Designing a minibinder against a Marinobacter DUF4377 protein

The target was a DUF4377 domain-containing protein from Marinobacter, possibly a single domain of it.

Target sequence: MDDDFKRDFMKAYSFFLSLFIMLPLAGCNDGSSSESSSADPVDGGNHIVWEVDNHKSVVGEAFFDTLRLRVREPGASDWKVGYHISNFDYEWGYNYTVKVKTVKVDPSLADAPSVDYHLVEVLDKQRAQEGVYFNIEVGEPQWLVKTDVEQVYEVYGEKFSCELAMCEAIDSLMQQELSVDLMFTHSTDSSVPLIAKQINCSAPWETFGEECFAE

Starting binder, 93 residues: MLTVKEERERRREFYRNRYIAKKKLIEDARYVRANGTKEEKERIIRLVFFAAGKLGFSIEELREEIFNKPPSSNEEVTLKDLDELEEFIKSIR

Predicted starting complex, target first:
């Protein structure tokens, strides 16, 4: 092990830092793909009706996890995830029925055909029942941050509150830079839509999948 | 589009493979640092930084792990092995 390898490693680090500065994605990626308007929409008149759940689920995107809508066809038992609906002002804590139209994306832009969904109309919007609980997994610690407001945090950019004991437990996990699976419920305050109720599991980032995503 | 359950399973596999990739990257880098040719050393350095960018590893943590211990195995790491590792890392979501 000589100084040449170490020197070459540190030289590469300088180039890496240059590339890292050119990555503006973390602050502007709020889970809405506003670039969905980049391709000319094809108005095929194909309208579909979906139910949209009162909470979102974590989805693995190409470079990071994010929150995505949960949708299903009316009457279906299983929710599907990974959809984005353009022009939809989604609020946590409401069950929706929406009409969307499909817009085919120019196939020259992708290896496989893709379709965008645009909101046509909100057909129904009902406040969820009390006692709805759901989980949000935070594999990457940067998505769980403390705000300057006491007992208020953000998870994937969504604000949540907690009781003091829960907040103290969360602070401890954040100081250790642990990945965490948290249970939430809805609040009555639209400016802080979530309440953290339970820490389901925590583990180092490296073993989070093995320890907290057990079969 | 996936069901919620299917997406959770895909994320579980991603976290597992990322961890496997990190461990193998460190072990191969330790071996190449100690025993590698100039070409192998150049290659593993590029692969470390590529992997860090793609999979979100801390370069400072990787550096500490790579430089603080000798390789744990005497099994040779060749350019072919580094190619295979790179292909594995590229295949991870």
């Amino acid at each position: 092990m000589d100084d040449d390898f170490k020197r070459d490693f540190m030289k590469a680090y300088s180039f890496f830092l240059s590339l890292f500065i050119m990555l503006p994605l973390a602050g502007c990626n709020d889970g809405s793909s506003s670039e969905s308007s980049s391709a000319d929409p094809v108005d095929g008149g194909n309208h579909i009706v979906w139910e949209v759940d009162n909470h979102k689920s974590v989805v693995g995107e190409a470079f990071f996890d994010t929150l995505r809508l949960r949708v299903r066809e009316p009457g279906a038992s299983d929710w599907k995830v990974g959809y984005h609906i353009s022009n939809f002002d989604y609020e946590w804590g409401y069950n929706y029925t929406v009409k969307v139209k499909t817009v085919k994306v120019d196939p020259s832009l992708a290896d496989a055909p893709s379709v965008d969904y645009h909101l046509v109309e909100v057909l129904d919007k009902q406040r969820a029942q009390e006692g709805v609980y759901f989980n949000i997994e935070v594999g990457e610690p940067q998505w769980l941050v403390k705000t300057d407001v006491e007992q208020v945090y953000e998870v994937y950019g969504e604000k949540f509150s907690c009781e003091l004991a829960m907040c103290e437990a969360i602070d401890s996990l954040m100081q250790q830079e642990l990945s965490v699976d948290l249970m939430f419920t809805h609040s009555t305050d639209s400016s802080v839509p979530l309440i953290a109720k339970q820490i389901n599991c925590s583990a180092p980032w490296e073993t989070f999948g093995e320890e907290c995503f057990a079969e | 589009m996936l069901t919620v359950k299917e997406e959770r399973e895909r994320r579980r596999e991603f976290y597992r493979n990322r961890y496997i990739a990190k461990k193998k990257l460190i072990e191969d880098a330790r071996y190449v640092r100690a025993n590698g040719t100039k070409e192998e050393k150049e290659r593993i350095i590029r692969l470390v930084f590529f992997a860090a960018g793609k999979l979100g590893f801390s370069i400072e943590e990787l550096r500490e792990e790579i430089f603080n211990k000798p390789p744990s195995s005497n099994e040779e790491v060749t350019l072919k092995d580094l190619d295979e590792l790179e292909e594995f890392i590229k295949s991870i979501r």

The target's site included an N-terminal helix bearing F5, F9, Y13 and F16, strands and loops around V59, D65, V81 and E137, and a C-terminal stretch from W205 to E215. Every structure and binding outcome here came from computation rather than experiment. Each variant was made from the best design so far, called the template, and compared with it.

1. With V4P, F49E and I59W, binding was predicted to be poorer. Binder F49 had packed against target F9, A12, Y13 and F16; glutamate, ill suited to that nonpolar surface, only grazed it, although W59 spread across it. Proline, lacking an amide hydrogen, gave up V4's backbone hydrogen bond to target W79. Either loss could have mattered, and the template was kept.

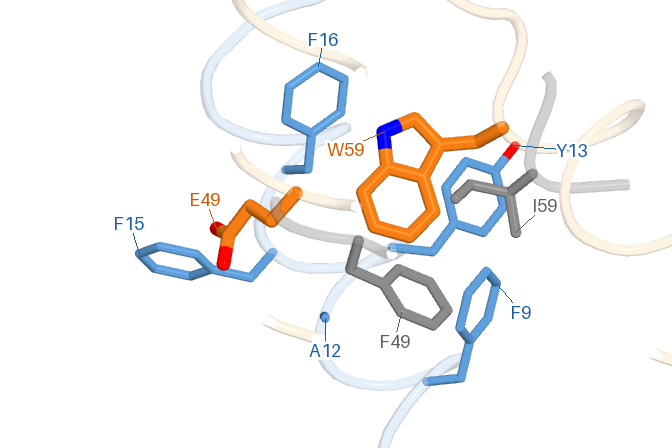
I59W and F49E near target F9, A12, Y13, F15 and F16, with old side chains gray, new ones orange and target residues blue. Dashes in these pictures mark polar contacts in a single prediction; the text follows the consensus of the predictions, so the two can differ.

2. The computed effect of R63S was favorable. Both arginine and serine at this position in binder helix 3 packed on target F9, so the contacts did not explain the gain. Removing a long, charged side chain beside an aromatic ring may have helped. This variant became the template.

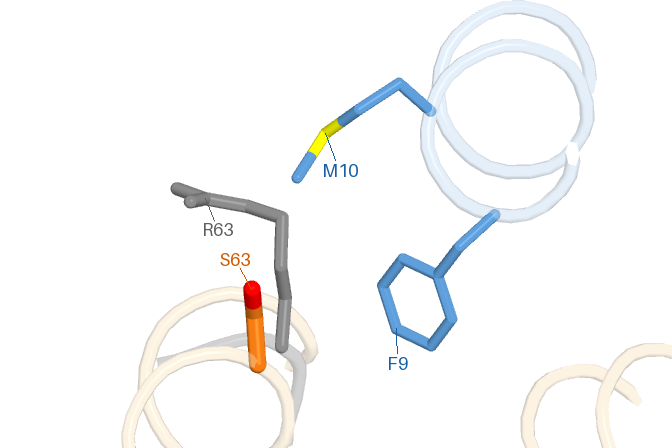
R63S beside target F9 and M10.

3. The variant with R18V, F49I and I59V probably bound worse than the template, by prediction. Binder R18 had packed on target W205 and hydrogen-bonded to its backbone, whereas valine made no steady contact. Binder I49 lost target F9, and binder V59 traded target F16 for F9. The shorter side chains plausibly covered the site less well, and none was kept.

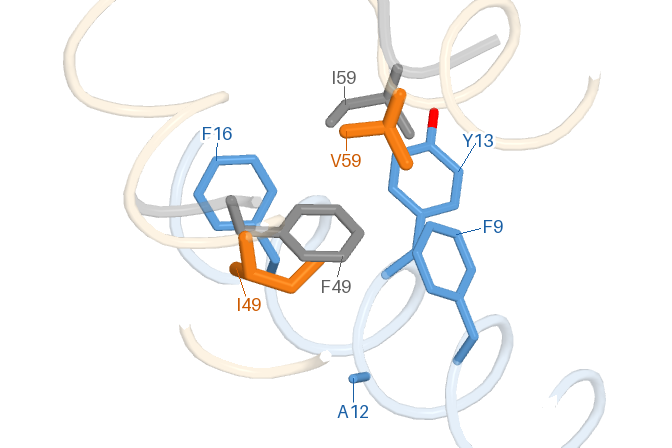
F49I and I59V against target F9, A12, Y13 and F16.

4. Carrying L2I, R12K and L55Y, the binder improved in predicted binding. Binder I2 retained the backbone hydrogen bond to target V81. Binder K12 lost arginine's hydrogen bond to the backbone of target F213 but packed on both F213 and G209. Binder Y55 lacked even leucine's faint contact with target W205. No single mutation could be credited, and all three entered the template.

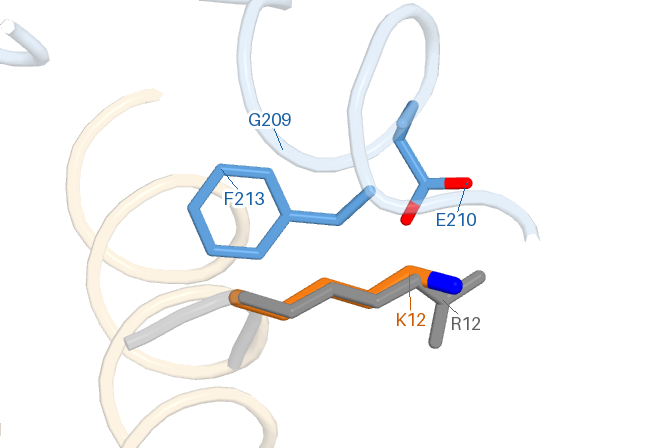
R12K near target G209, E210 and F213.

5. The modelled affinity of the E7N, R11L and K41R variant came out far behind. Leucine could not reproduce binder R11's salt bridge with target E137 or its hydrogen bond to the V58 backbone. Binder N7 bonded to that backbone instead of target G60's and stopped packing on V59. Binder R41 gained a salt bridge with target D2, but binder R33 lost its own. The missing charge at position 11 was a plausible cause, and the template stood.

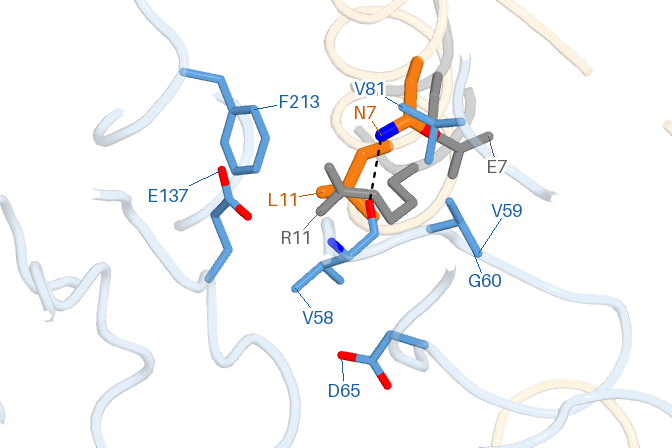
R11L and E7N among target V58, V59, G60, D65, V81, E137 and F213.

6. With R8F, Y55L and S63P, the binder was expected to hold the target more firmly. Binder F8 gave up arginine's salt bridge with target E137 but still packed on F213, now as an aromatic pair. Binder P63 packed on target M10 and Y13 in place of F9, and the restored L55 brushed target E140 and W205. Elsewhere, binder R11 gained a salt bridge with target D65, and I59 reached target L17. Better nonpolar packing may have contributed, and this combination became the template.

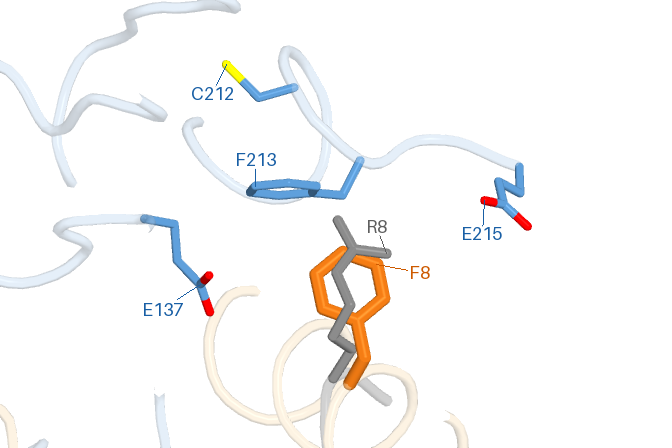
R8F near target E137, C212, F213 and E215.

7. With K41Y alone, predicted binding was much poorer. Binder K41 had packed on target F5, whereas tyrosine made no steady contact, and binder R33 and I44 lost F5 too. The rigid ring apparently could not replace lysine's flexible chain in this cluster, so K41 stayed.

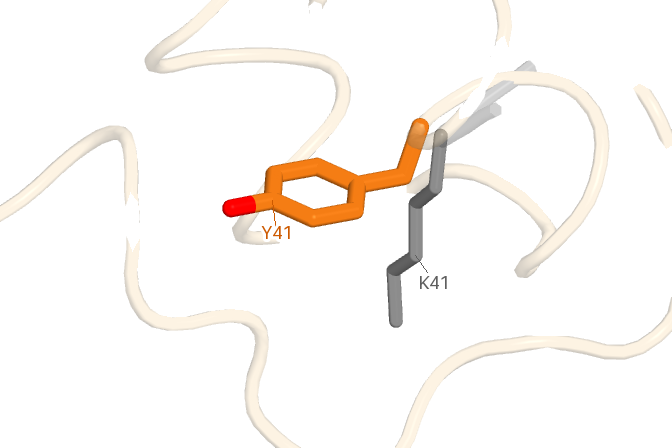
K41Y, with the old binder laid onto the new pose and no target residue close enough to draw.

8. The predicted effect of T3S, K22Q and L55M was strongly unfavorable. No reliable pose emerged, so new contacts could not be read. Binder T3 and L55 had touched the target only lightly, but K22 had packed on target W205 and formed a salt bridge with E206. Losing that charge was a reasonable suspect, and the template was unchanged.

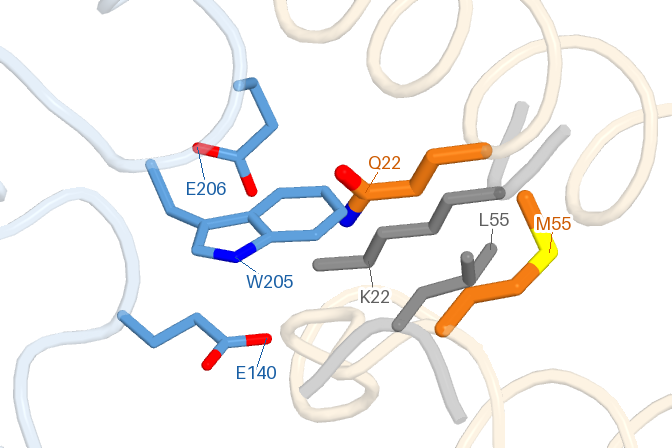
L55M and K22Q near target E140, W205 and E206, with the variant laid onto the earlier design's pose.

9. The R11K, K22A and F67M variant probably bound far worse, according to the model, which could not place it with confidence. Binder R11 had bridged target D65 and E137, a job better suited to arginine's broad guanidinium group than to lysine. Alanine removed the charge facing target E206, and methionine replaced a ring that had packed on target F5, K6 and F9. The effects could not be separated, and none of the mutations was kept.

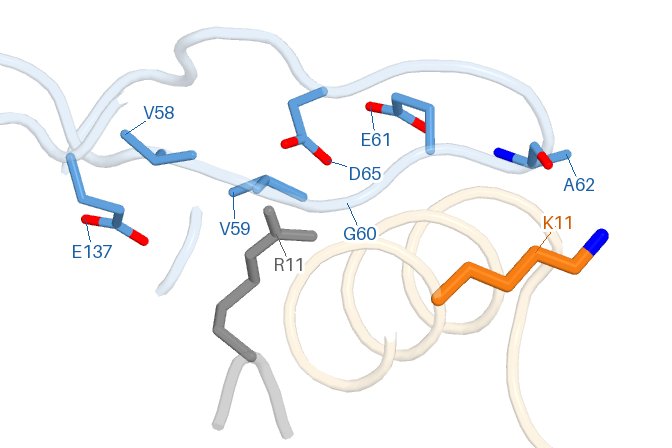
R11K near target V58 to A62, D65 and E137, with the variant laid onto the earlier design's pose.

10. Carrying G56H, the binder was about unchanged in predicted binding. The loop glycine had only skimmed target E140 and W205. Histidine hydrogen-bonded to target E140 and the backbones of A62 and F63, and packed on F63. These additions brought no clear gain, perhaps because burying polar groups costs them their bonds to water. The template kept G56.

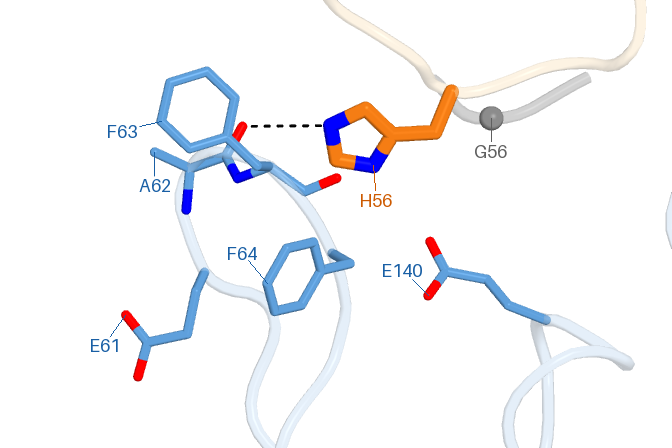
G56H near target E61, A62, F63, F64 and E140.

11. The computed affinity of the E7L, F57Y and L62W variant fell well short of the template's. Binder L7 still packed on target V59 and V81 but could not make glutamate's hydrogen bond to the G60 backbone. Binder Y57 largely lost phenylalanine's packing on target W205, and W62 lacked leucine's slight contact with target F9. Any of these could have contributed, and all were dropped.

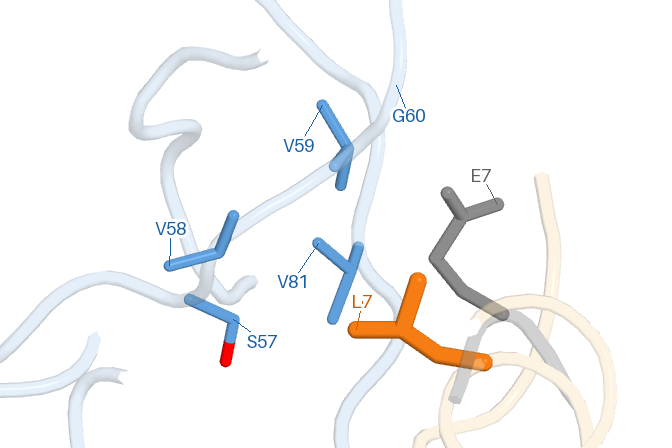
E7L beside target S57, V58, V59, G60 and V81.

12. With L62F alone, the binder was predicted to hold the target much less firmly. Like tryptophan before it, phenylalanine made no steady target contact. Binder I59 lost target F16 and L17, and R18 lost its hydrogen bond to the target W205 backbone. An aromatic ring here may have disturbed the binder's own packing, so L62 remained.

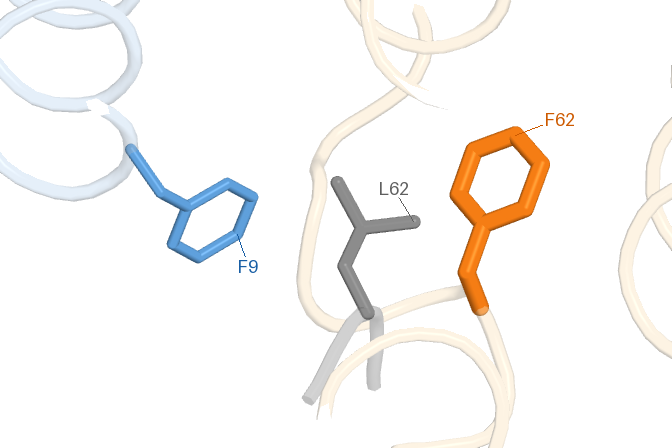
L62F near target F9.

13. With R33D, binding was expected to be far poorer. Binder R33 had formed a salt bridge with target D2 and packed on F5; aspartate, shorter and oppositely charged, did neither. The pose shifted, with binder K41 losing target F5 and K22 losing its salt bridge with target E206. R33 apparently helped position the binder, and it was retained.

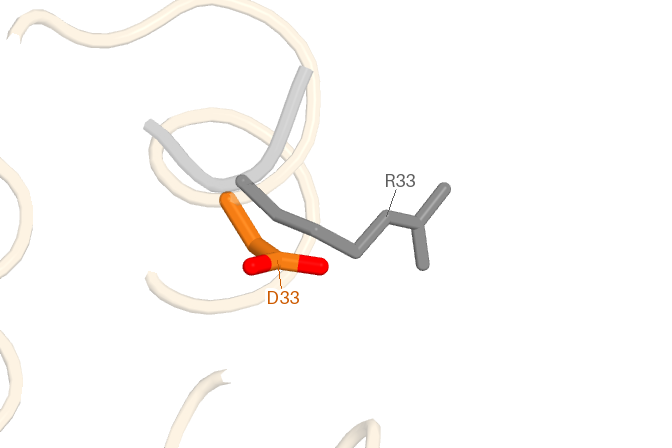
R33D, with the old binder laid onto the new pose and no target residue near enough to draw.

14. The modelled effect of I59K was highly unfavorable. Isoleucine had packed on target Y13, F16 and L17, but lysine kept only Y13, and binder A52 also lost target F16. A charged group presumably suited this hydrophobic patch poorly, and the template kept I59.

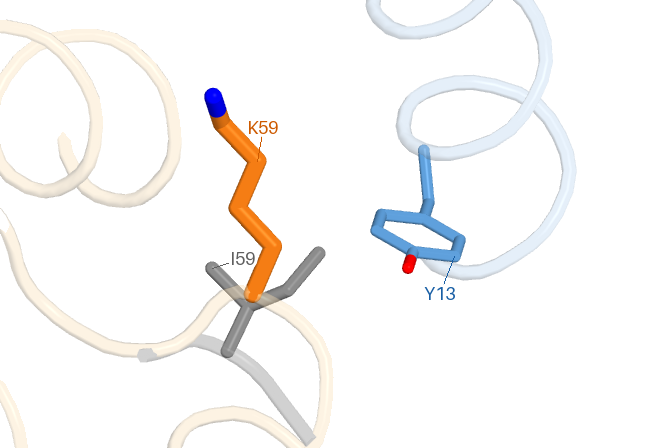
I59K beside target Y13, with the old binder laid onto the new pose.

15. Relative to the template, E7I, R11N and K41R probably gave far weaker predicted binding, and no dependable pose was found. Isoleucine could not supply binder E7's hydrogen bond to target G60, and neutral asparagine could not form R11's salt bridges with target D65 and E137. As in variant 5, the part played by K41R was unresolved. The template stood.

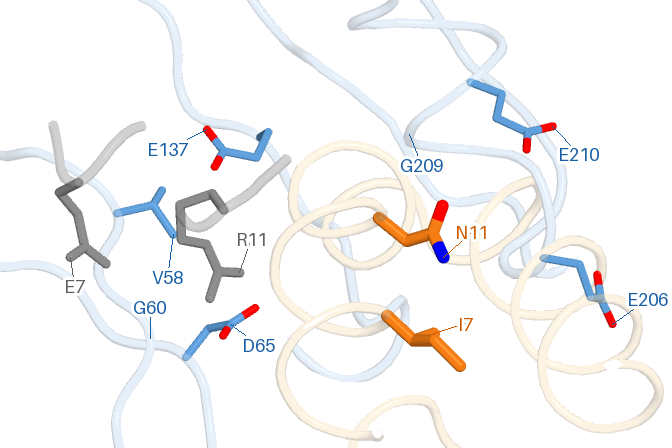
R11N and E7I with target V58, G60, D65, E137, E206, G209 and E210, the variant laid onto the earlier design's pose.

16. Carrying T3I, K12V and L55G, the binder was severely impaired in computed binding, and its placement was uncertain. Binder K12 had packed on target F213 and formed a salt bridge with E215, which valine could not do. Binder T3 and L55 had been marginal contacts, although glycine might have destabilized helix 2. None was carried forward.

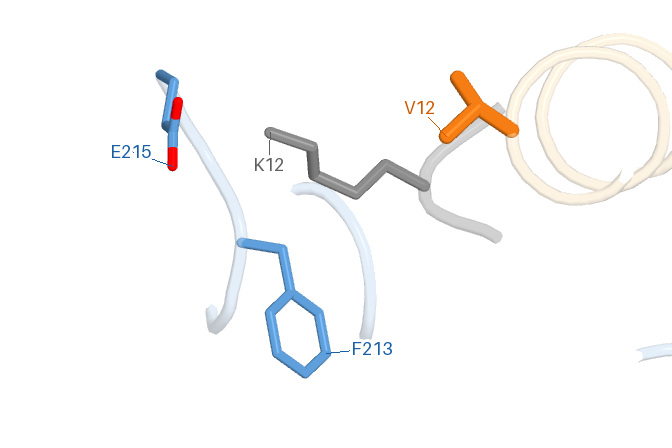
K12V near target F213 and E215, with the variant laid onto the earlier design's pose.

The best design overall was variant 6, which differed from the start by L2I, R8F, R12K and R63P. It was predicted to bind far better than the starting binder, and its interface was modelled with confidence.

Final sequence: MITVKEEFERRKEFYRNRYIAKKKLIEDARYVRANGTKEEKERIIRLVFFAAGKLGFSIEELPEEIFNKPPSSNEEVTLKDLDELEEFIKSIR

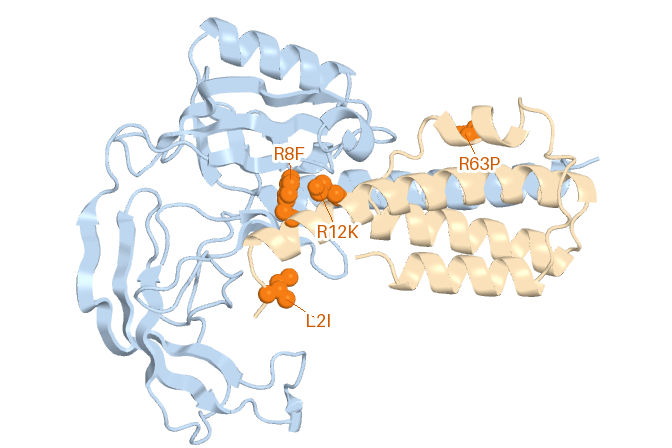
The final complex, with the target pale blue, the binder pale orange and side chains that differ from the start as orange spheres.

Along the target's N-terminal helix, the predictions favored nonpolar coverage by binder I45, F49, I59, P63 and F67, with the long chains of R33 and K41 against target F5. Across the rest of the site, they favored positive binder residues facing target acids: R33 at D2, R11 at D65 and E137, K12 at E215 and K22 at E206. Binder F8 and Y15 supplied rings against target F213, and R18 and F57 packed on target W205. Binder I2 and V4 made backbone hydrogen bonds with target V81 and W79, while the side chain of binder E7 bonded to the target G60 backbone.

The clearest things to avoid, each tested alone, were aspartate at binder position 33, tyrosine at 41, lysine at 59 and phenylalanine at 62. Replacing binder E7, R11, K22 or F49 also went with poorer predicted binding, but only in combination with other mutations. Extra hydrogen bonds at position 56 offered no clear predicted benefit.